Mutating a minibinder against a viral GIY-YIG domain protein

The target is a GIY-YIG domain-containing protein from a viral metagenome.

Target sequence: MHHSDDIECVPMQSWYVYCLATYNAPICTYIGATVDRDRRLRQHNGELKGGAKKTSMRKGDWYRVCSVSGFTDSHKALSFEWHWKQFSRKLQGTPLEKREKGLKICLEWASKLWPELVLEVV

Starting binder sequence: MKYTDKELRELFVKGLRKILKDRGFTKKQVEKIAESFKKLPNKEFKERLKLFKDNYGEEYNINF

Predicted complex (target, then binder):
């Protein structure tokens, strides 16, 4: 028997799924997953090492539009991310409109599985 | 049909490692994430594999 909920003996890794957009046109978006949203944004913008291949062409131009928290492990976060991308691709609109609509669908889907998820709009 | 469940898991994590590396994850992060997927129960694993192939299959030429 373990008491991880009652005792802070084994830290739970908290994951986020986030959406970035570019400040400057053409507006591009990116969906990713991380344990540290602020450090990750700095990586995407080239302030720190470890940025993603797909965001490297627009270093310094990225901001975080929103993030979803409450994932207790990486495979749940990546599953949410992959569903969000999949749902977004089928929709019509600007890049940001597609991500927003896709997020709504993704949250509706995920709320049945993971009711503790929290959306933060920046 | 073409691959056993064990072989599918190994092929999946191989592709996943490549994609996570391209996204800037460290070697330690990549291995930890890959292990978490590799240990999923069969039903969950197959759902994740389908999503993975739908998202990355064309870009990374994944066809298993």
């Amino acid at each position: 028997m373990h008491h991880s909920d009652d005792i802070e003996c084994v830290p739970m890794q908290s994951w986020y799924v986030y959406c970035l957009a570019t400040y400057n046109a053409p507006i591009c978006t990116y969906i990713g997953a991380t344990v540290d949203r602020d450090r990750r944004l700095r990586q995407h913008n080239g302030e720190l090492k470890g940025g993603a291949k797909k965001t490297s062409m627009r270093k310094g131009d990225w901001y975080r539009v929103c993030s979803v928290s409450g994932f207790t492990d990486s495979h749940k976060a990546l599953s949410f991310e992959w569903h969000w991308k999949q749902f977004s691709r089928k929709l019509q609109g600007t890049p940001l409109e597609k991500r927003e609509k896709g997020l709504k669908i993704c949250l509706e889907w995920a709320s049945k599985l993971w009711p503790e998820l929290v959306l933060e709009v920046v | 049909m073409k691959y056993t469940d064990k072989e599918l898991r190994e092929l999946f994590v191989k592709g996943l490692r490549k994609i996570l590396k391209d996204r800037g994850f460290t070697k330690k992060q990549v291995e930890k994430i890959a292990e978490s997927f590799k240990k999923l129960p069969n039903k969950e694993f197959k759902e994740r594999l389908k999503l993975f192939k739908d998202n990355y299959g064309e870009e990374y030429n994944i066809n298993f």

No binding was measured; all structures and outcomes here are computed predictions.

Round 1. What does V30I, in the binder's second helix, do to the starting design? Prediction: It is expected to enhance affinity. Isoleucine adds one carbon to valine's branched side chain, but neither residue makes steady contact with the target, so the contacts do not explain the gain. V30I is carried forward in the best design so far, which is the starting point and comparison for each round.

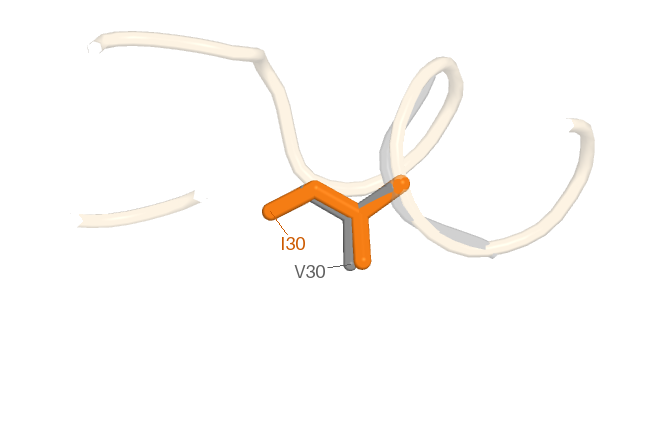
Binder V30I, with the old side chain gray and the new one orange; target residues, blue in close-ups, are too distant to appear. These views use one predicted model apiece and draw its polar contacts as dashes; only those that persist from model to model count as bonds in the text.

Round 2. How does the binder fare with F12Y and R23Q in its first helix and F25M in the following loop? Prediction: The set is predicted to be strongly deleterious and is dropped. The variant has no reliable placement on the target. Before, binder F12 and F25 packed against target W82 and W15, while binder R23 formed a salt bridge with target E81 and a backbone hydrogen bond to target R40. Glutamine cannot form that salt bridge, although either aromatic substitution could also contribute.

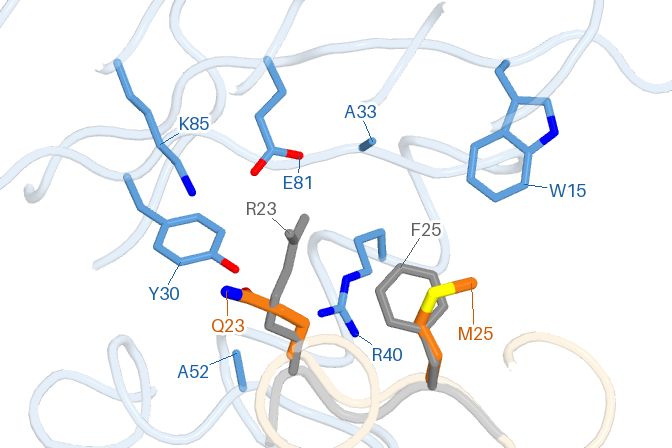
Binder R23Q and F25M, overlaid on the earlier pose, near target W15, R40, E81 and K85.

Round 3. What is the effect of R48F in the binder's third helix? Prediction: Affinity is expected to fall, so R48 stays. The arginine donated a hydrogen bond to target H75 and lay against target S79. Phenylalanine packs on both but cannot make that bond, and binder S36 also loses its hydrogen bond to target S74. In this background, the ring's packing apparently does not repay the lost polar contacts.

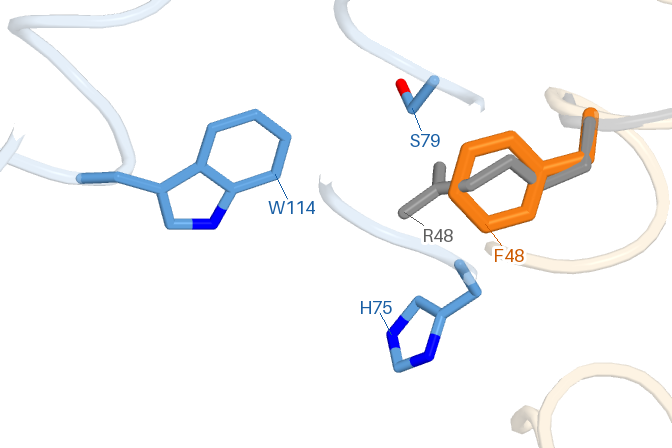
Binder R48F with target H75, S79 and W114.

Round 4. What follows from R23W, I33F and L51V, one in each binder helix? Prediction: Together they are predicted to be very harmful and are not kept. No dependable binding arrangement emerges. Tryptophan removes the charge that paired with target E81. Phenylalanine adds bulk where binder I33 met target W15 and S74, and valine shortens the side chain that reached target S79, W82 and H83. Their individual effects cannot be separated here.

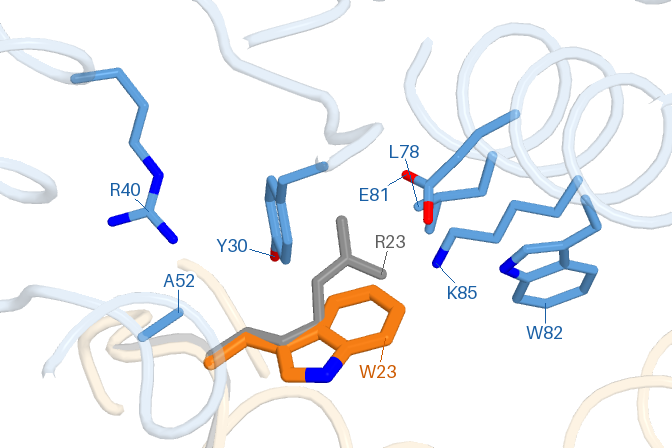
Binder R23W, overlaid on the earlier pose, near target R40, L78, E81 and K85.

Round 5. How do G24I in the loop after the first helix, F37N in the second helix and R48M in the third affect the binder? Prediction: They are expected to reduce affinity sharply and are discarded. The variant's position on the target is uncertain. Binder G24 only grazed target G50 and G51, and isoleucine restricts a backbone far more than glycine does. Asparagine puts a small polar group where binder F37 covered target H75, L78 and W82, while methionine gives up the arginine's hydrogen bond to target H75. Any of these could matter.

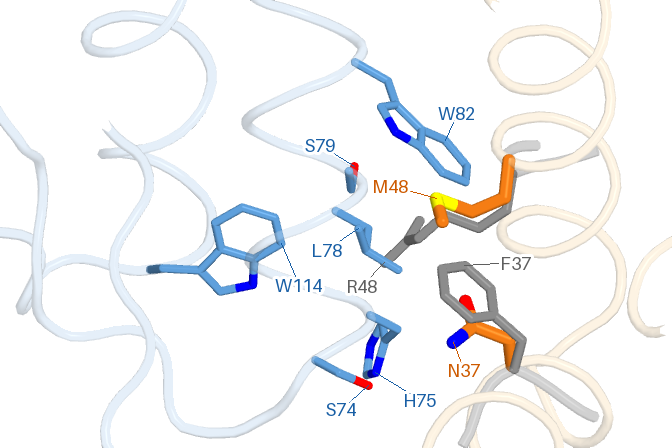
Binder R48M and F37N with target H75, L78, S79 and W82.

Round 6. What happens with R23F, I33E, L51F and N55G, spread over the binder's three helices? Prediction: The combination is predicted to be highly deleterious and is set aside. It yields no trustworthy complex. The salt bridge to target E81 becomes impossible, a negative charge replaces the isoleucine against target W15, and binder position 51 grows bulkier. Binder N55 had packed on target W82 and hydrogen-bonded to its backbone and to target R89. Glycine has no side chain for this work and tends to weaken helices.

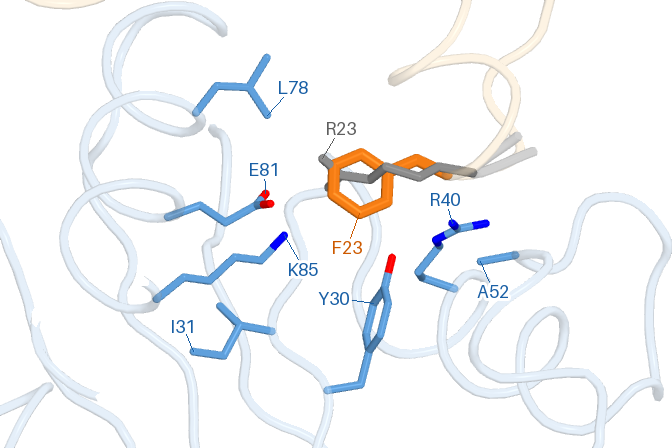
Binder R23F, overlaid on the earlier pose, near target Y30, R40, E81 and K85.

Round 7. What comes of combining R23L and R48Y with L40E, in the loop after the binder's second helix? Prediction: A large loss of affinity is expected, and none is retained. The binder cannot be placed with confidence. Leucine offers target E81 no countercharge, and both binder contacts with target H75 from positions 40 and 48 are altered: a nonpolar leucine becomes an acid, and a flexible arginine becomes a ring. The damage may be shared.

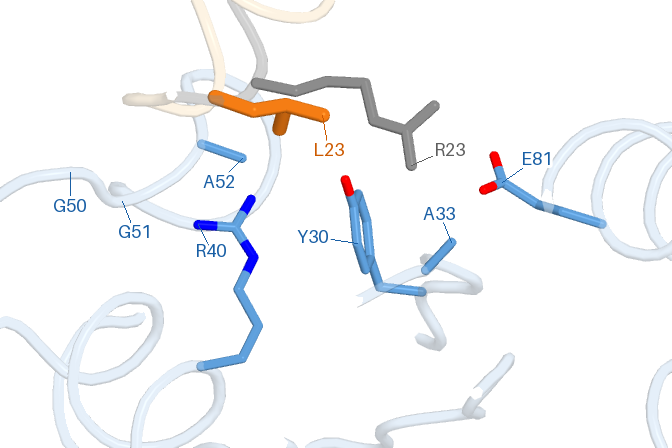
Binder R23L, overlaid on the earlier pose, near target Y30, R40, A52 and E81.

Round 8. How does the binder respond to R23E and L51F, with E59D in its C-terminal loop? Prediction: These mutations are predicted to be severely harmful and are left behind. No convincing pose is found. Glutamate at binder position 23 would probably repel target E81, the arginine's former partner. Phenylalanine needs more room beside target W82 and H83, and aspartate keeps the charge that paired with target K54 but has less reach.

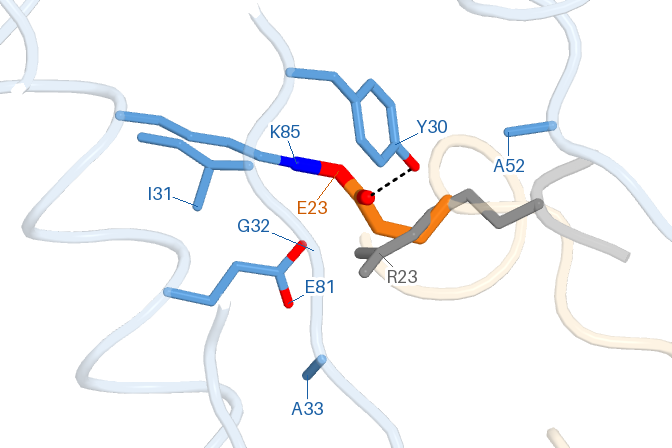
Binder R23E with target Y30, A52, E81 and K85.

Round 9. What does R23K do on its own in the binder's first helix? Prediction: It is expected to reduce affinity greatly, so R23 stays. Lysine preserves the salt bridge with target E81 and the backbone hydrogen bond to target R40, and like arginine it sits near the positive target K85. Its neighbors change, however. Binder D22 trades a salt bridge and backbone hydrogen bond with target K53 for contacts with target R40 and A52. Binder F12 leaves target W82, while binder L20 meets target L78. These exchanges do not clearly explain so large a drop.

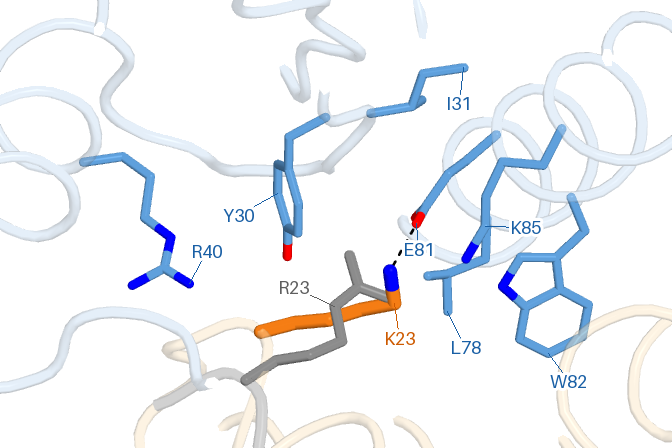
Binder R23K with target R40, L78, E81 and K85.

Round 10. What is the result of L11I in the binder's first helix plus N42D, R48Y and N55Q in its third? Prediction: The set is predicted to be deleterious and is dropped. Binder positions 11 and 42 make no steady target contact before or after. Y48 packs on target H75 and S79 without the arginine's hydrogen bond, and binder S36 switches its hydrogen bond from target S74 to H75. The longer Q55 still bonds to target R89, but packs on target K85 and loses both contacts with target W82. The lost bonds at positions 48 and 55 are plausible causes.

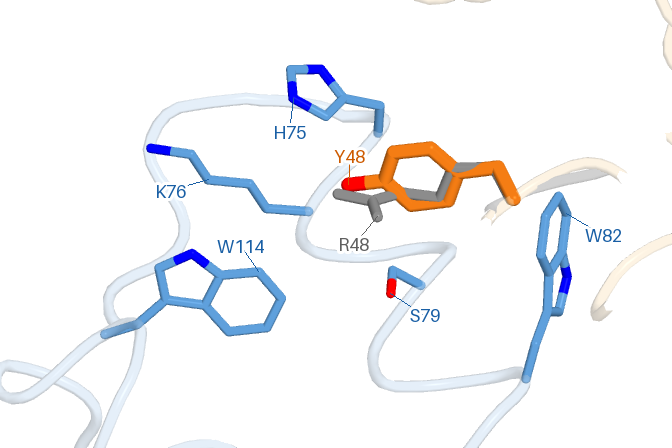
Binder R48Y with target H75, S79 and W82.

Round 11. What if binder L16, L40 and F52 all become tyrosine (L16Y, L40Y, F52Y)? Prediction: Affinity is expected to drop steeply, and the mutations are discarded. The variant lacks a reliable pose. Binder L16 and F52, from the first and third helices, both packed on target W82, while L40 rested on target H75. Each tyrosine adds bulk and a hydroxyl, which may crowd these contacts or bury a polar group without a partner.

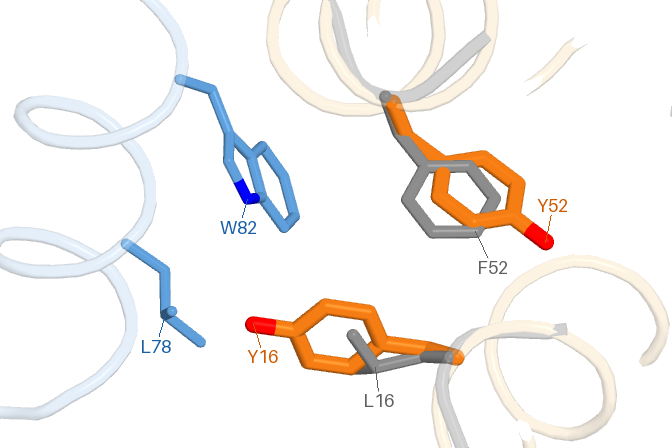
Binder L16Y and F52Y, overlaid on the earlier pose, with target L78 and W82.

Round 12. How does L51K, in the binder's third helix, turn out? Prediction: It is predicted to be very harmful, and L51 is retained. No well-defined complex results. The leucine lay against target S79, W82 and H83, and this single mutation suggests that the site favors its compact, nonpolar shape. Lysine is longer and carries a charge that is costly to shield from water.

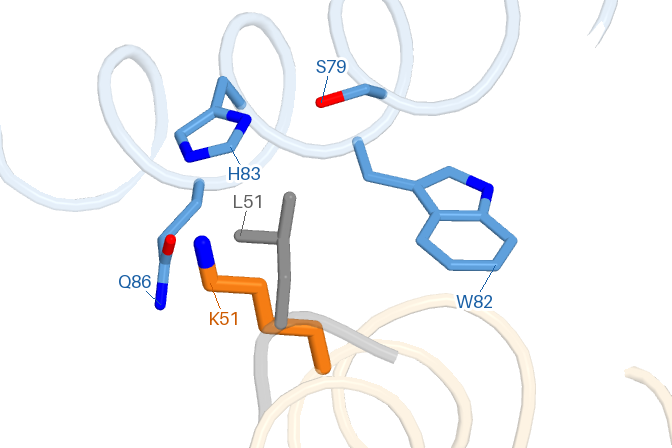
Binder L51K with target S79, W82, H83 and Q86.

Round 13. What do R23Q and L40I do together with F52L and Y56F in the binder's third helix? Prediction: They are expected to reduce affinity substantially and are not adopted. The binder's placement is again uncertain. Glutamine removes the charge facing target E81, and isoleucine and leucine reshape the packing on target H75 and W82, respectively. Binder Y56 had hydrogen-bonded to target W82 and K85, and phenylalanine keeps its ring but lacks its hydroxyl. No single mutation can be blamed.

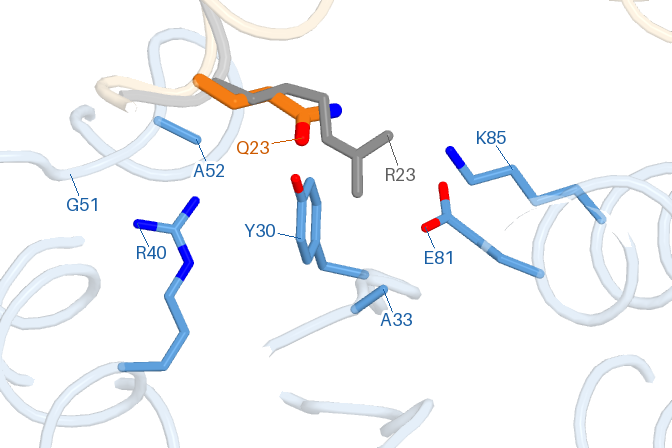
Binder R23Q, overlaid on the earlier pose, near target Y30, R40, E81 and K85.

Round 14. What is the effect of I33F alone in the binder's second helix? Prediction: It is predicted to be strongly deleterious, so I33 stays. The variant has no dependable pose. Isoleucine packed against target W15 and S74, and a larger, rigid ring probably fits that space poorly even though it is also hydrophobic. This mutation could have been enough to cause the result in round 4.

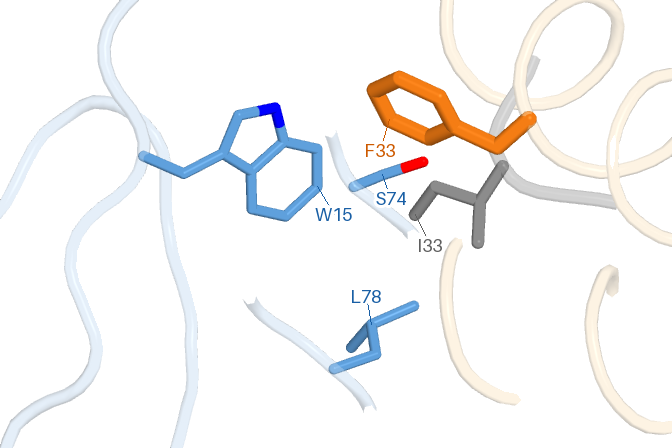
Binder I33F with target W15, S74 and L78.

Round 15. What happens when the binder receives R23K, R48F and F52L together? Prediction: The trio is predicted to be beneficial and joins V30I in the best design so far. Binder K23 keeps the links to target E81 and R40 and adds packing on target L78. Binder F48 gives up the arginine's hydrogen bond but now packs on target W82 as well as H75 and S79, and L52 still touches W82. Binder F12 leaves that tryptophan. Binder D22 loses its salt bridge and backbone-to-backbone bond with target K53, but gains another hydrogen bond to the K53 backbone and contacts with target R40 and A52. R23K and R48F were each predicted to be harmful alone, so context matters. The smaller L52 may let F48 reach the tryptophan, though F52L was not tested alone.

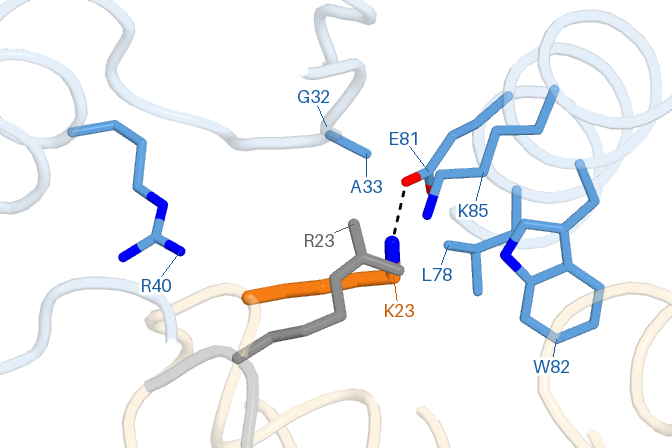
Binder R23K with target R40, L78, E81, W82 and K85.

Round 16. How does the binder fare with F25P, L52E, Y56E and E59L? Prediction: A major reduction in affinity is expected, and the set is dropped. The binder shifts on the target. Both new glutamates lose steady target contact, and binder L16 also leaves target W82. Binder L59 packs on that tryptophan but forfeits the salt bridge to target K54. Binder P25 touches target W15 and V35 instead of W15 and T34. Replacing two of the tryptophan's packing partners with acids probably contributes to the loss.

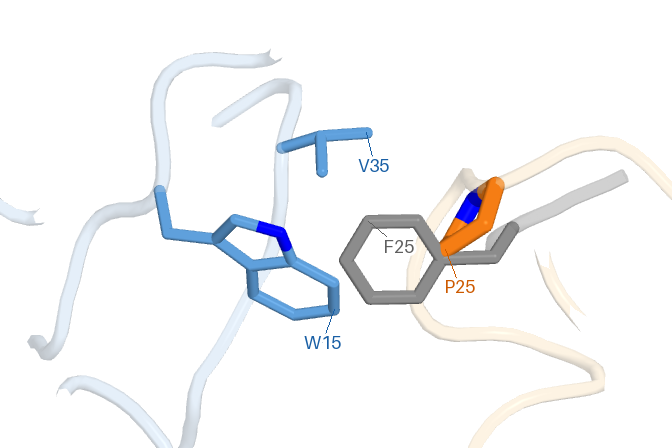
Binder F25P with target W15 and V35, the old binder overlaid on the new pose.

Round 17. What follows from K32M in the binder's second helix and F48L, L52M and N55A in its third? Prediction: The group is predicted to be highly harmful and is not kept. Binder M32 only brushes target W15, and M52 maintains the packing on target W82. Binder L48 retains just target S79, losing H75 and W82. Binder A55 still touches target W82 and bonds to R89 through its backbone, but lacks the hydrogen bond to the W82 backbone. Contacts around binder D22 also rearrange. The smaller side chains at 48 and 55 may hold the target helix less well.

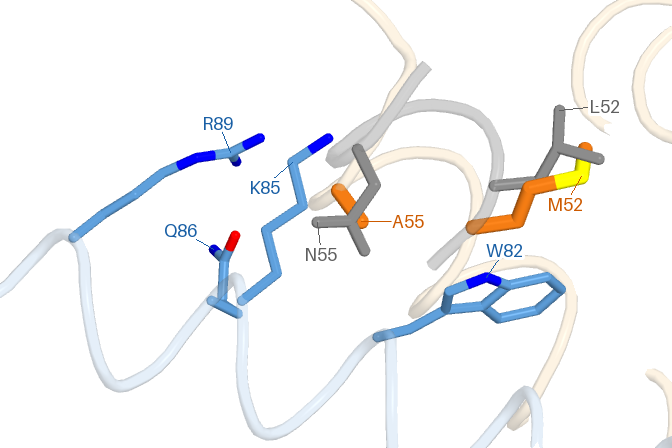
Binder N55A and L52M with target W82, K85, Q86 and R89.

Round 18. What do V13A, G15H, K18R and I19V do in the binder's first helix? Prediction: They are expected to enhance affinity, and all four enter the best design so far. None of these positions makes steady target contact before or after, so the interface offers no explanation. Replacing glycine and introducing alanine might stabilize the helix, but no mutation here can be credited individually.

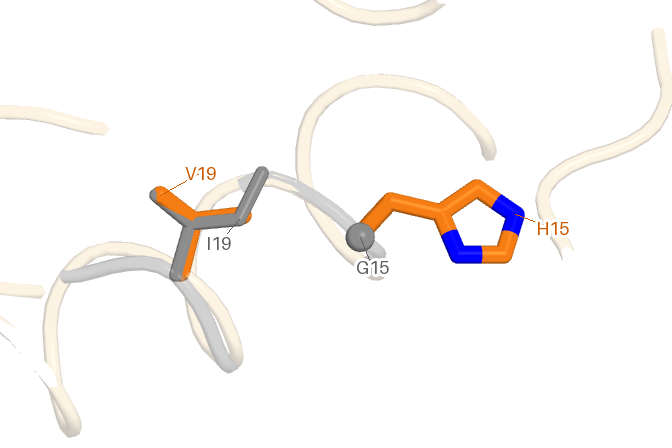
Binder I19V and G15H, with no target residue close enough to be drawn.

Round 19. How does L51Y in the third helix affect the binder? Prediction: It is predicted to be markedly deleterious, so L51 stays. Tyrosine makes a hydrogen bond to target E81 but no longer packs on target W82 and H83 as leucine did. Binder D22 loses its packing on target A52 and its bond to the K53 backbone, and binder K23 leaves target L78. As with lysine, a longer side chain with a polar tip seems a poor substitute for leucine.

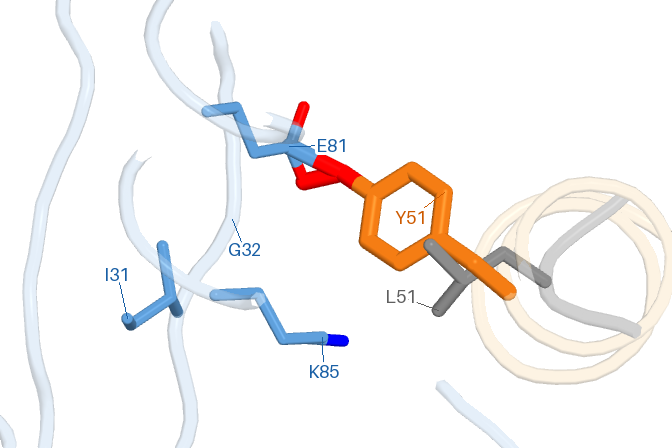
Binder L51Y with target E81 and K85, the old binder overlaid on the new pose.

The best design overall comes from round 18 and carries V13A, G15H, K18R, I19V, R23K, V30I, R48F and F52L. Its interface is modelled with confidence, and its affinity is expected to be much higher than that of the starting design.

Final binder sequence: MKYTDKELRELFAKHLRRVLKDKGFTKKQIEKIAESFKKLPNKEFKEFLKLLKDNYGEEYNINF

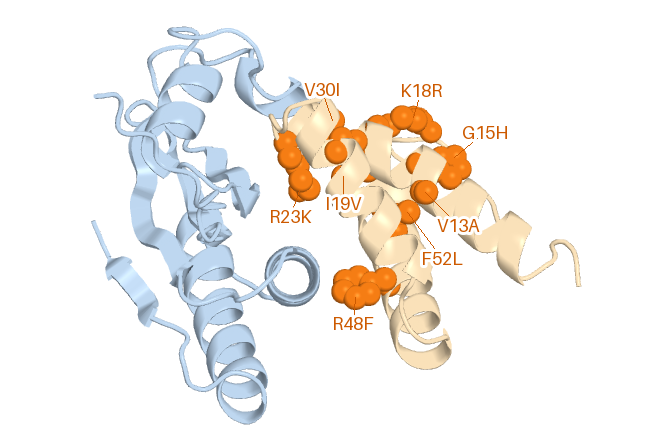
The whole final complex, with the target pale blue, the binder pale orange and the side chains that differ from the start shown as orange spheres.

For this target, the predictions favor close packing around W82 and its helix. Binder L16, F48, L51, L52, N55 and Y56 surround that tryptophan, while binder F37 and L40 cover target H75, and binder F25 and I33 meet target W15. These sites favor mostly nonpolar side chains of a fitting size, with the clearest evidence for isoleucine at 33 and leucine at 51. Phenylalanine at 48 is favored only in the company of K23 and L52.

The favored polar contacts include a positive side chain at binder position 23 facing target E81, and an acid at 59 facing target K54. Binder D22 hydrogen-bonds with target R40 and K53, S36 with target H75, and D54 with target Q86. The amide of binder N55 and the hydroxyl of Y56 suit the polar groups around target W82, K85 and R89.

The predictions argue against a bulky ring at binder position 33 and against lysine or tyrosine at 51. Less directly, since these changes came in groups, they also discourage removing the positive charge at 23 or placing acids against target W82.